# Antibody recognition of a DnaD domain-containing protein

The target was a DnaD domain-containing protein from Bacillaceae.

Target sequence (residues cited without a prefix): MNLKNLSEEEKNLIYSADPFQMTQTILNSNLRGLEKISIESIKSMNLLPVEVVNVLLVYFYSEYAGQVYNRNDLKRLYHLWASAGIRTYEDALEMTERDIHSELGYRP

Starting antibody Fv (heavy chain H: and light chain L:, each numbered sequentially): VH: QVQLVQSGAEVKKPGASVKVSCKAFGYTFTDAYMHWVRQAPGQGLEWVGWIDPGDGETNYAQKFQGRVTMTRDTSISTAYMELSRLRSDDTAVYYCARSNDKSFLPGLIYYWGQGTMVTVSS VL: DIQMTQSPSSVSASVGDRVTIACRASQSVGTNLNWYQQRPGKAPQLLIYAASFLRSGVPSRFSGSGSGTDFTLTINSLQPEDFATYYCQQTQSSPYTFGGGTKLEIK

Folding the sequences together gives this model.
Amino acid sequence: MNLKNLSEEEKNLIYSADPFQMTQTILNSNLRGLEKISIESIKSMNLLPVEVVNVLLVYFYSEYAGQVYNRNDLKRLYHLWASAGIRTYEDALEMTERDIHSELGYRP
Amino acid sequence: QVQLVQSGAEVKKPGASVKVSCKAFGYTFTDAYMHWVRQAPGQGLEWVGWIDPGDGETNYAQKFQGRVTMTRDTSISTAYMELSRLRSDDTAVYYCARSNDKSFLPGLIYYWGQGTMVTVSS
Amino acid sequence: DIQMTQSPSSVSASVGDRVTIACRASQSVGTNLNWYQQRPGKAPQLLIYAASFLRSGVPSRFSGSGSGTDFTLTINSLQPEDFATYYCQQTQSSPYTFGGGTKLEIK
């Protein structure tokens, strides 16, 4: 997934799509129960702007599409970004350059 | 400015092959997939397949599997589509088309070539 | 493969009219549904993506709606340049199939 060369259309989605639509678009497939539970858990938190949440979804699901993952991992990443003060699209893009497995504590 | 410029019209006999070229301008050729879409006269659009110019990976619609070959030459930013064992119902305009499949809106076509008419007649 | 069915296949309308074009998928495509406009003798052009998002520069008289299997393109207050053929396309899964098209003709 290349986040450095997003089209104007992709950026417009990031700023306006709800998290459910965003994830369905990223996965190019129907959402499983795992995705639905994970997304519902972060929608209720209301700590991050929509564009930051949607970048977070691209970052997470570009790695975990179609895989088994811990159902709390998305929520943990959300808390990490909220605690780190990630509040703009530009801040969020910078975070996506990090290794997600390291950010979630699965790799040093 | 992104532009896709295709080779000129072709007239072929049944059983022959045709190779259509598509030269890309205004972007890094290997950053985006090239799709091919055809349109028979008076008919709708039909997706043929895509090529990733970076590694040469291809994906073809089942209808064309075994008859179509998509290739590219990265040194001249040019994609090619070759269709073999032509029949009269292959008569169509063939478009090359750029998408941004390496991000999160695969298959969305942002830019189209001008089209290449291929006529197959005896 | 996901089959896309457009209706009507053609429609006659006058400048200023409101036109609605339907597209139905054989299985759910979520919002991975795009609309293209093709004027006579020209290549298609992207009009709407992700079911309802207008490409930059597309007039606001165009709108798209729907999710899952049923989608519509609406053109409010038709202009002379809108007489063209319109195609939907699903991008849920390869092959990225198109609808059969809807030809919009001047009455």

All structures and binding outcomes described here were predicted by computer, and none was measured.

## Trial 1: H:110

Mutation of Y to H at position H:110, in CDR-H3, was predicted to stabilize the complex and entered the parent sequence. Tyrosine had lain against S7 and E9, hydrogen bonding to S7. Histidine kept these contacts and added a hydrogen bond to E9. H:L108 and L:L46 also closed against E9, while L:Y49 and L:A50 lost contact with L13. The smaller polar ring probably let the antibody fit more closely around the glutamate.

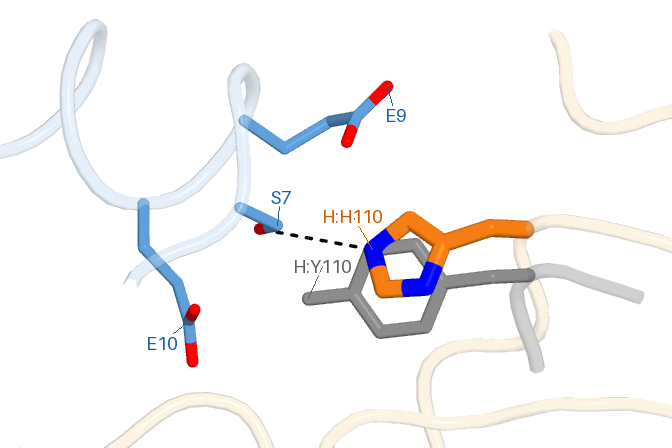
Y (gray) to H (orange) at position H:110, with target residues S7, E9 and E10 in blue. Dashes in these pictures mark polar contacts in a single prediction; the text follows the consensus of the predictions, so the two can differ.

## Trial 2: L:32

Changing N to M at position L:32, in CDR-L1, was predicted to be harmless but brought no advantage, so the parent sequence stood. Asparagine's hydrogen bond to N28 gave way to methionine packing against T25 and N28, and L:S28 lost its hydrogen bond to N30. The new packing may simply have offset the polar losses.

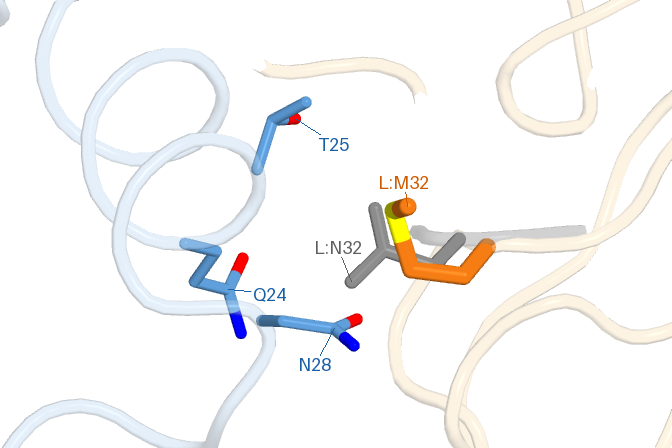
N to M at position L:32, with target residues Q24, T25 and N28.

## Trial 3: L:56

With S to T at position L:56, in CDR-L2, the antibody was predicted to bind about as well as before, and serine was retained. Serine had only grazed E8, whereas threonine formed a hydrogen bond to it. Such bonds compete with water, which may explain the lack of benefit.

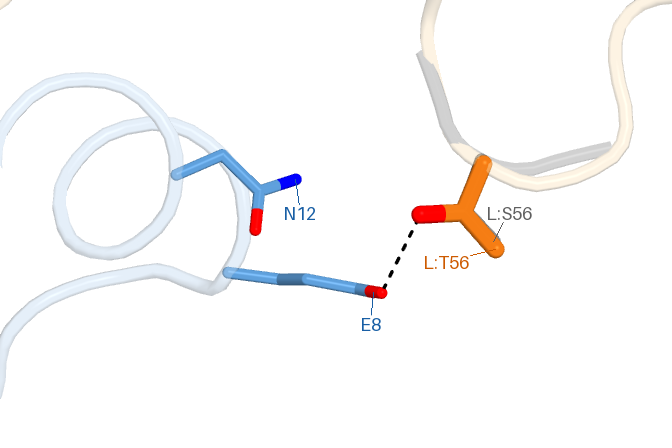
S to T at position L:56, with target residues E8 and N12.

## Trial 4: H:102

The mutation K to N at position H:102, in CDR-H3, underperformed severely in silico and was discarded. Lysine had shared a main-chain hydrogen bond with the backbone of N2, but the variant could not be placed reliably on the target. Asparagine offers the same backbone groups, so that contact did not explain the loss.

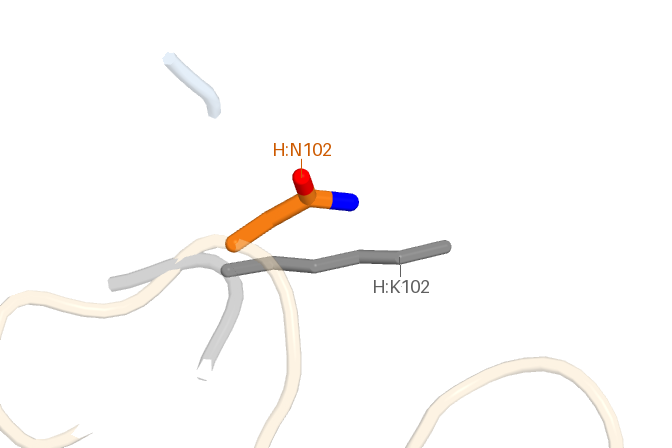
Close-up of K to N at position H:102.

## Trial 5: H:100 and L:49

Together, N to F at position H:100 and Y to H at position L:49 were predicted to be very harmful, and neither was kept. In CDR-H3, H:N100 had hydrogen bonded to E10 and the backbone of N5. Framework residue L:Y49 had rested against E9 and bonded to its backbone. No dependable binding geometry emerged for the variant. Phenylalanine cannot supply an amide's hydrogen bonds, and histidine has less reach than tyrosine, so either mutation could have been responsible.

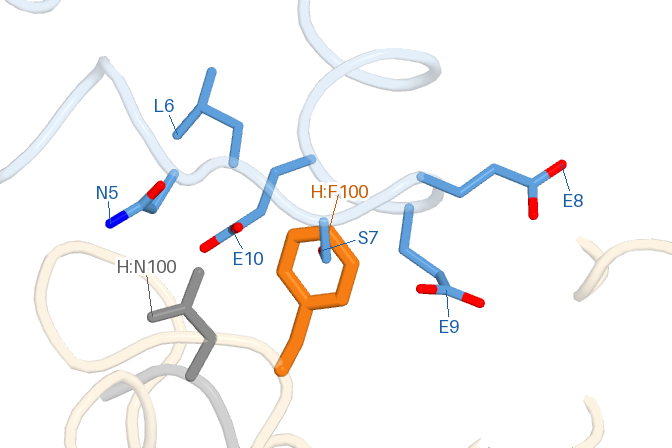
N to F at position H:100, with the variant superimposed on the earlier pose beside target residues N5 through E10.

## Trial 6: L:55

Substituting R to N at position L:55, in CDR-L2, was predicted to destabilize the complex greatly, so arginine stayed. It had formed a salt bridge with E9, and without it the antibody's placement became uncertain. A short, neutral amide probably lacked both the reach and the charge to complement this carboxylate.

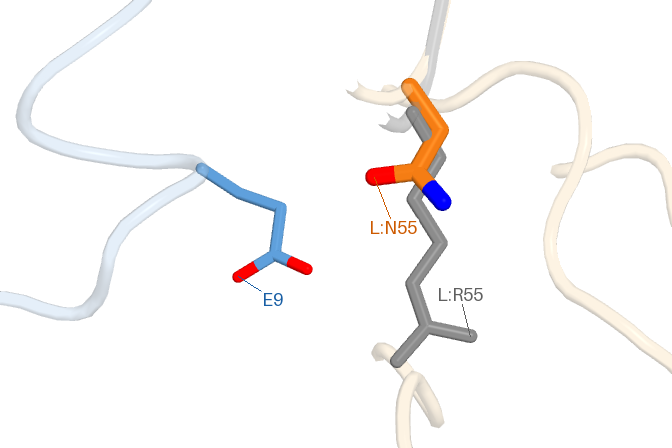
R to N at position L:55, with target residue E9.

## Trial 7: H:104 and L:30

A variant combining F to L at position H:104 with G to V at position L:30 was predicted to bind far better and became the parent sequence. In CDR-H3, leucine retained phenylalanine's packing against M1, L6, E10, I14 and M22, and its main-chain hydrogen bond to E10, but no longer reached L13 or V58. In CDR-L1, valine met Q24 and S29, where glycine had made no lasting contact.

The gain came despite the loss of hydrogen bonds from H:K102 to N2 and L:S28 to N30, and of L:Q92 packing against N28. Leucine may have fitted the largely hydrophobic site more comfortably, or valine may have added useful surface. Their contributions were not separated.

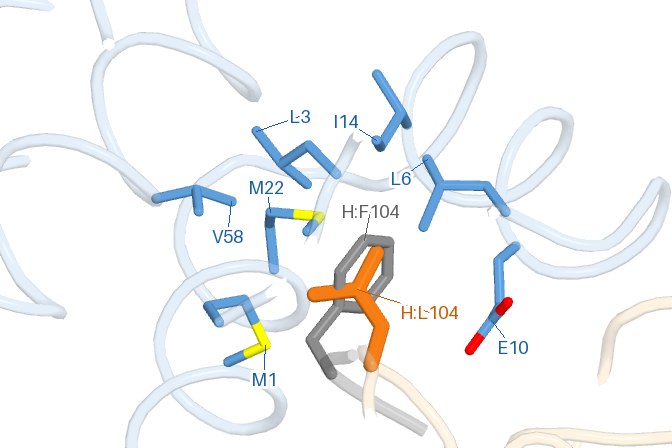
F to L at position H:104, with target residues including M1, L6, E10, I14, M22 and V58.

## Trial 8: L:32

Tested again, N to M at position L:32 outperformed the parent sequence in silico and was carried forward. The hydrogen bond to N28 was exchanged for packing against T25, whose methyl group suits a flexible nonpolar partner, and L:Q92 regained its packing against N28. The bond between L:S28 and N30, forfeited in trial 2, was already absent. The same mutation may therefore have cost less in this background.

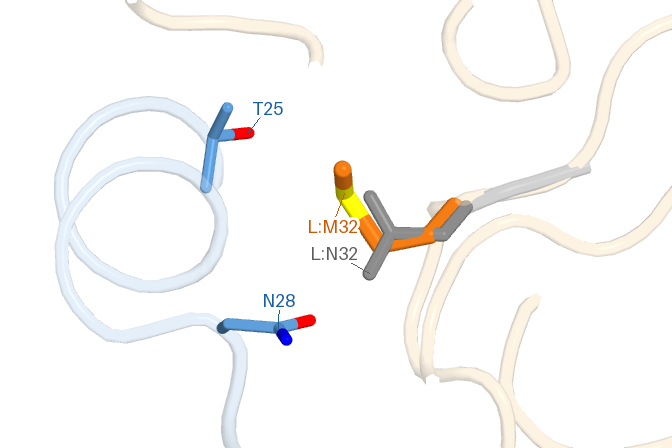
N to M at position L:32, with target residues T25 and N28.

## Trial 9: L:49

The framework mutation Y to P at position L:49 was predicted to be highly harmful and was dropped. Tyrosine had lain against E9 while hydrogen bonding to its backbone and to N12. The proline variant had no well-defined position on the target. Proline could not reproduce those side-chain bonds and may also have distorted the strand leading into CDR-L2.

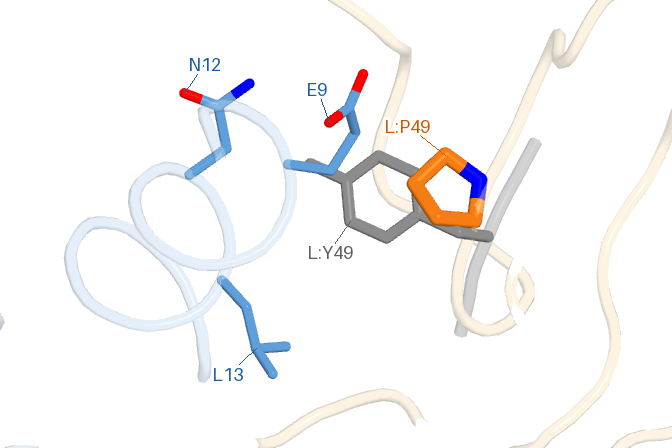
Y to P at position L:49, with target residues E9, N12 and L13.

## Trial 10: H:102

After mutation of K to A at position H:102, the antibody was predicted to bind much worse, and lysine was retained. Lysine had merely brushed M1 and N2, and alanine made no consistent contact. Although H:L105 gained packing against E9, H:N100 lost its hydrogen bonds to N5 and E10, and H:L104 parted from L6. Taken with trial 4, this suggested that lysine mattered indirectly, perhaps through loop shape or charge.

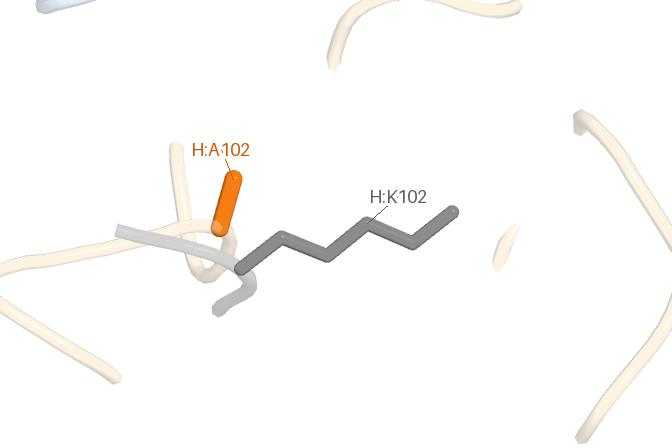
Close-up of K to A at position H:102.

## Trial 11: H:104 and L:92

Pairing L to I at position H:104 with Q to F at position L:92 was predicted to destabilize the complex strongly, leaving the parent sequence unchanged. Isoleucine reproduced leucine's contacts. In CDR-L3, phenylalanine still lay against N28 and bonded to it through the main chain, but glutamine's side-chain hydrogen bond to the N28 backbone disappeared. That loss or strain from the β-branched isoleucine could have mattered, and the trial did not distinguish them.

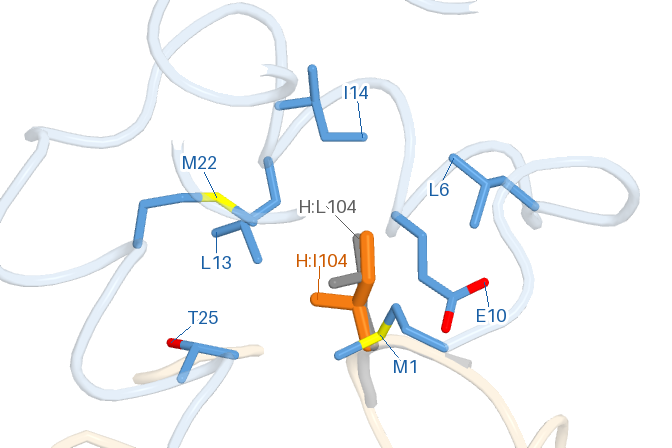
L to I at position H:104, with target residues including M1, L6, E10, I14 and M22.

## Trial 12: L:49

Changing Y to G at position L:49 gave a variant that underperformed by a wide margin in silico and was set aside. Glycine preserved none of tyrosine's contacts with E9 and N12. The bond from H:N100 to E10 also broke, and L:T31 lost its hold on Q21. New packing of L:F53 against N12 and L:S56 against E8 apparently could not compensate. Like the proline result, this pointed to a need for the tyrosine side chain itself.

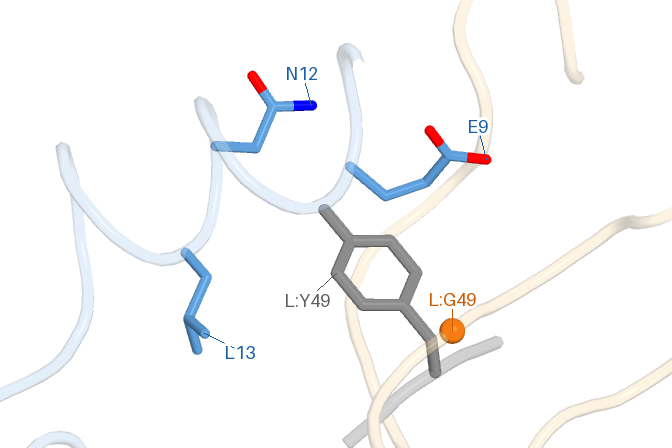
Y to G at position L:49, with target residues E9, N12 and L13.

## Trial 13: L:50

In CDR-L2, A to L at position L:50 was predicted to be very harmful and was not adopted. Alanine's backbone had hydrogen bonded to Q21. Leucine instead pressed against N12 and L13, and the antibody shifted. H:N100 traded its bonds to N5 and E10 for bonding to E9, H:L105 gained contact with E9, and H:L104 lost L6. The shift also brought H:D101 near the like-charged E10. The added bulk probably pushed the interface out of register.

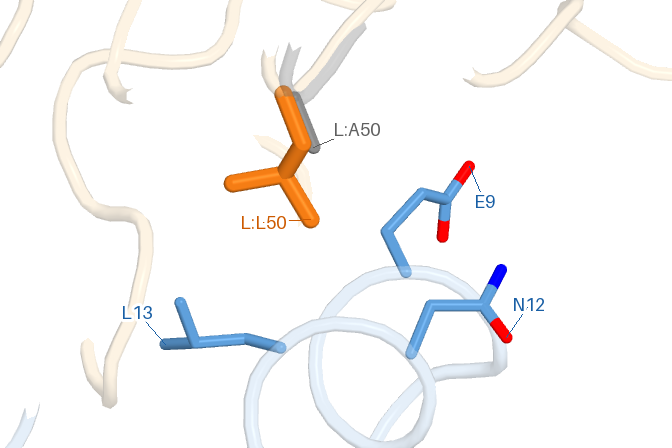
A to L at position L:50, with the old antibody superimposed on the new pose beside target residues E9, N12 and L13.

## Trial 14: H:105 and L:28

The variant bearing L to K at position H:105 and S to Y at position L:28 was predicted to bind far worse, and both mutations were rejected. In CDR-H3, H:L105 had covered E10 and L13 and bonded to E10 through its backbone. In CDR-L1, L:S28 had scarcely reached N30. The variant yielded no trustworthy arrangement of the complex. Burying a charge beside L13 was a plausible cause, although the bulky tyrosine could not be excluded.

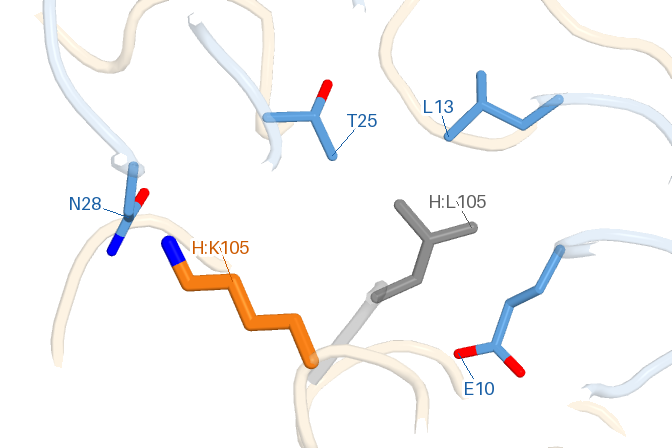
L to K at position H:105, with the variant superimposed on the earlier pose beside target residues E10, L13, T25 and N28.

## Trial 15: L:53

Mutation of F to Y at position L:53, in CDR-L2, was predicted to destabilize the complex, so phenylalanine remained. Its ring had spanned L13, S16 and A17. Tyrosine kept L13 but exchanged the others for packing and hydrogen bonding with Q21. Meanwhile, L:T31 lost its contacts with Q21, and L:M32 left T25. The added hydroxyl seemed to compete for a partner that was already engaged.

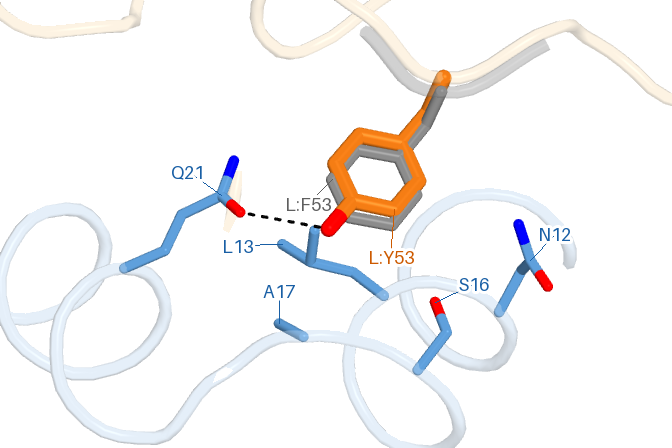
F to Y at position L:53, with target residues N12, L13, S16, A17 and Q21.

## The resulting antibody

The best design came from trial 8 and was predicted to bind far better than the starting antibody, with a confidently modelled interface. It carried Y to H at position H:110, F to L at position H:104, G to V at position L:30 and N to M at position L:32.

Final sequence: VH: QVQLVQSGAEVKKPGASVKVSCKAFGYTFTDAYMHWVRQAPGQGLEWVGWIDPGDGETNYAQKFQGRVTMTRDTSISTAYMELSRLRSDDTAVYYCARSNDKSLLPGLIHYWGQGTMVTVSS VL: DIQMTQSPSSVSASVGDRVTIACRASQSVVTMLNWYQQRPGKAPQLLIYAASFLRSGVPSRFSGSGSGTDFTLTINSLQPEDFATYYCQQTQSSPYTFGGGTKLEIK

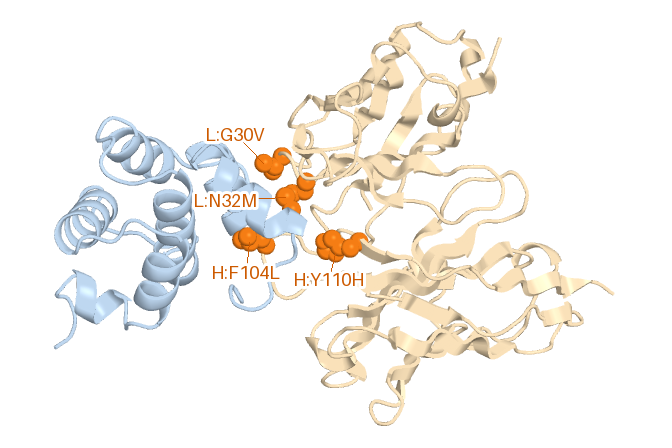
The final complex, with the target in pale blue, the antibody in pale orange and the side chains that differ from the start as orange spheres.

## What the predictions favored

The predictions favored close complementarity around the target's helical residues E9 and E10. E9 was best served by a long cation at L:55, tyrosine at L:49 and a compact hydrogen-bonding ring at H:110. E10 was held by the amide of H:N100 and the backbones of H:L104 and H:L105. Lysine was preferred at H:102 despite making little direct contact.

Nonpolar side chains were favored nearby: leucine at H:104 against M1, L6, I14 and M22, and leucine at H:105 and phenylalanine at L:53 against L13. Farther along the target, the best design placed valine at L:30 and methionine at L:32, with polar L:T31 and L:Q92 bonding to Q21 and N28, respectively. The preferences at H:100, H:104, H:105, L:30 and L:92 rested on paired mutations, and the benefit at L:32 depended on the background. Position L:56 accepted serine or threonine.

The predictions argued against removing the positive charge at L:55 or H:102, replacing L:Y49, adding bulk at L:50 or adding a hydroxyl at L:53. At L:50 and L:53, the new contacts came at the expense of those already holding the modelled interface together.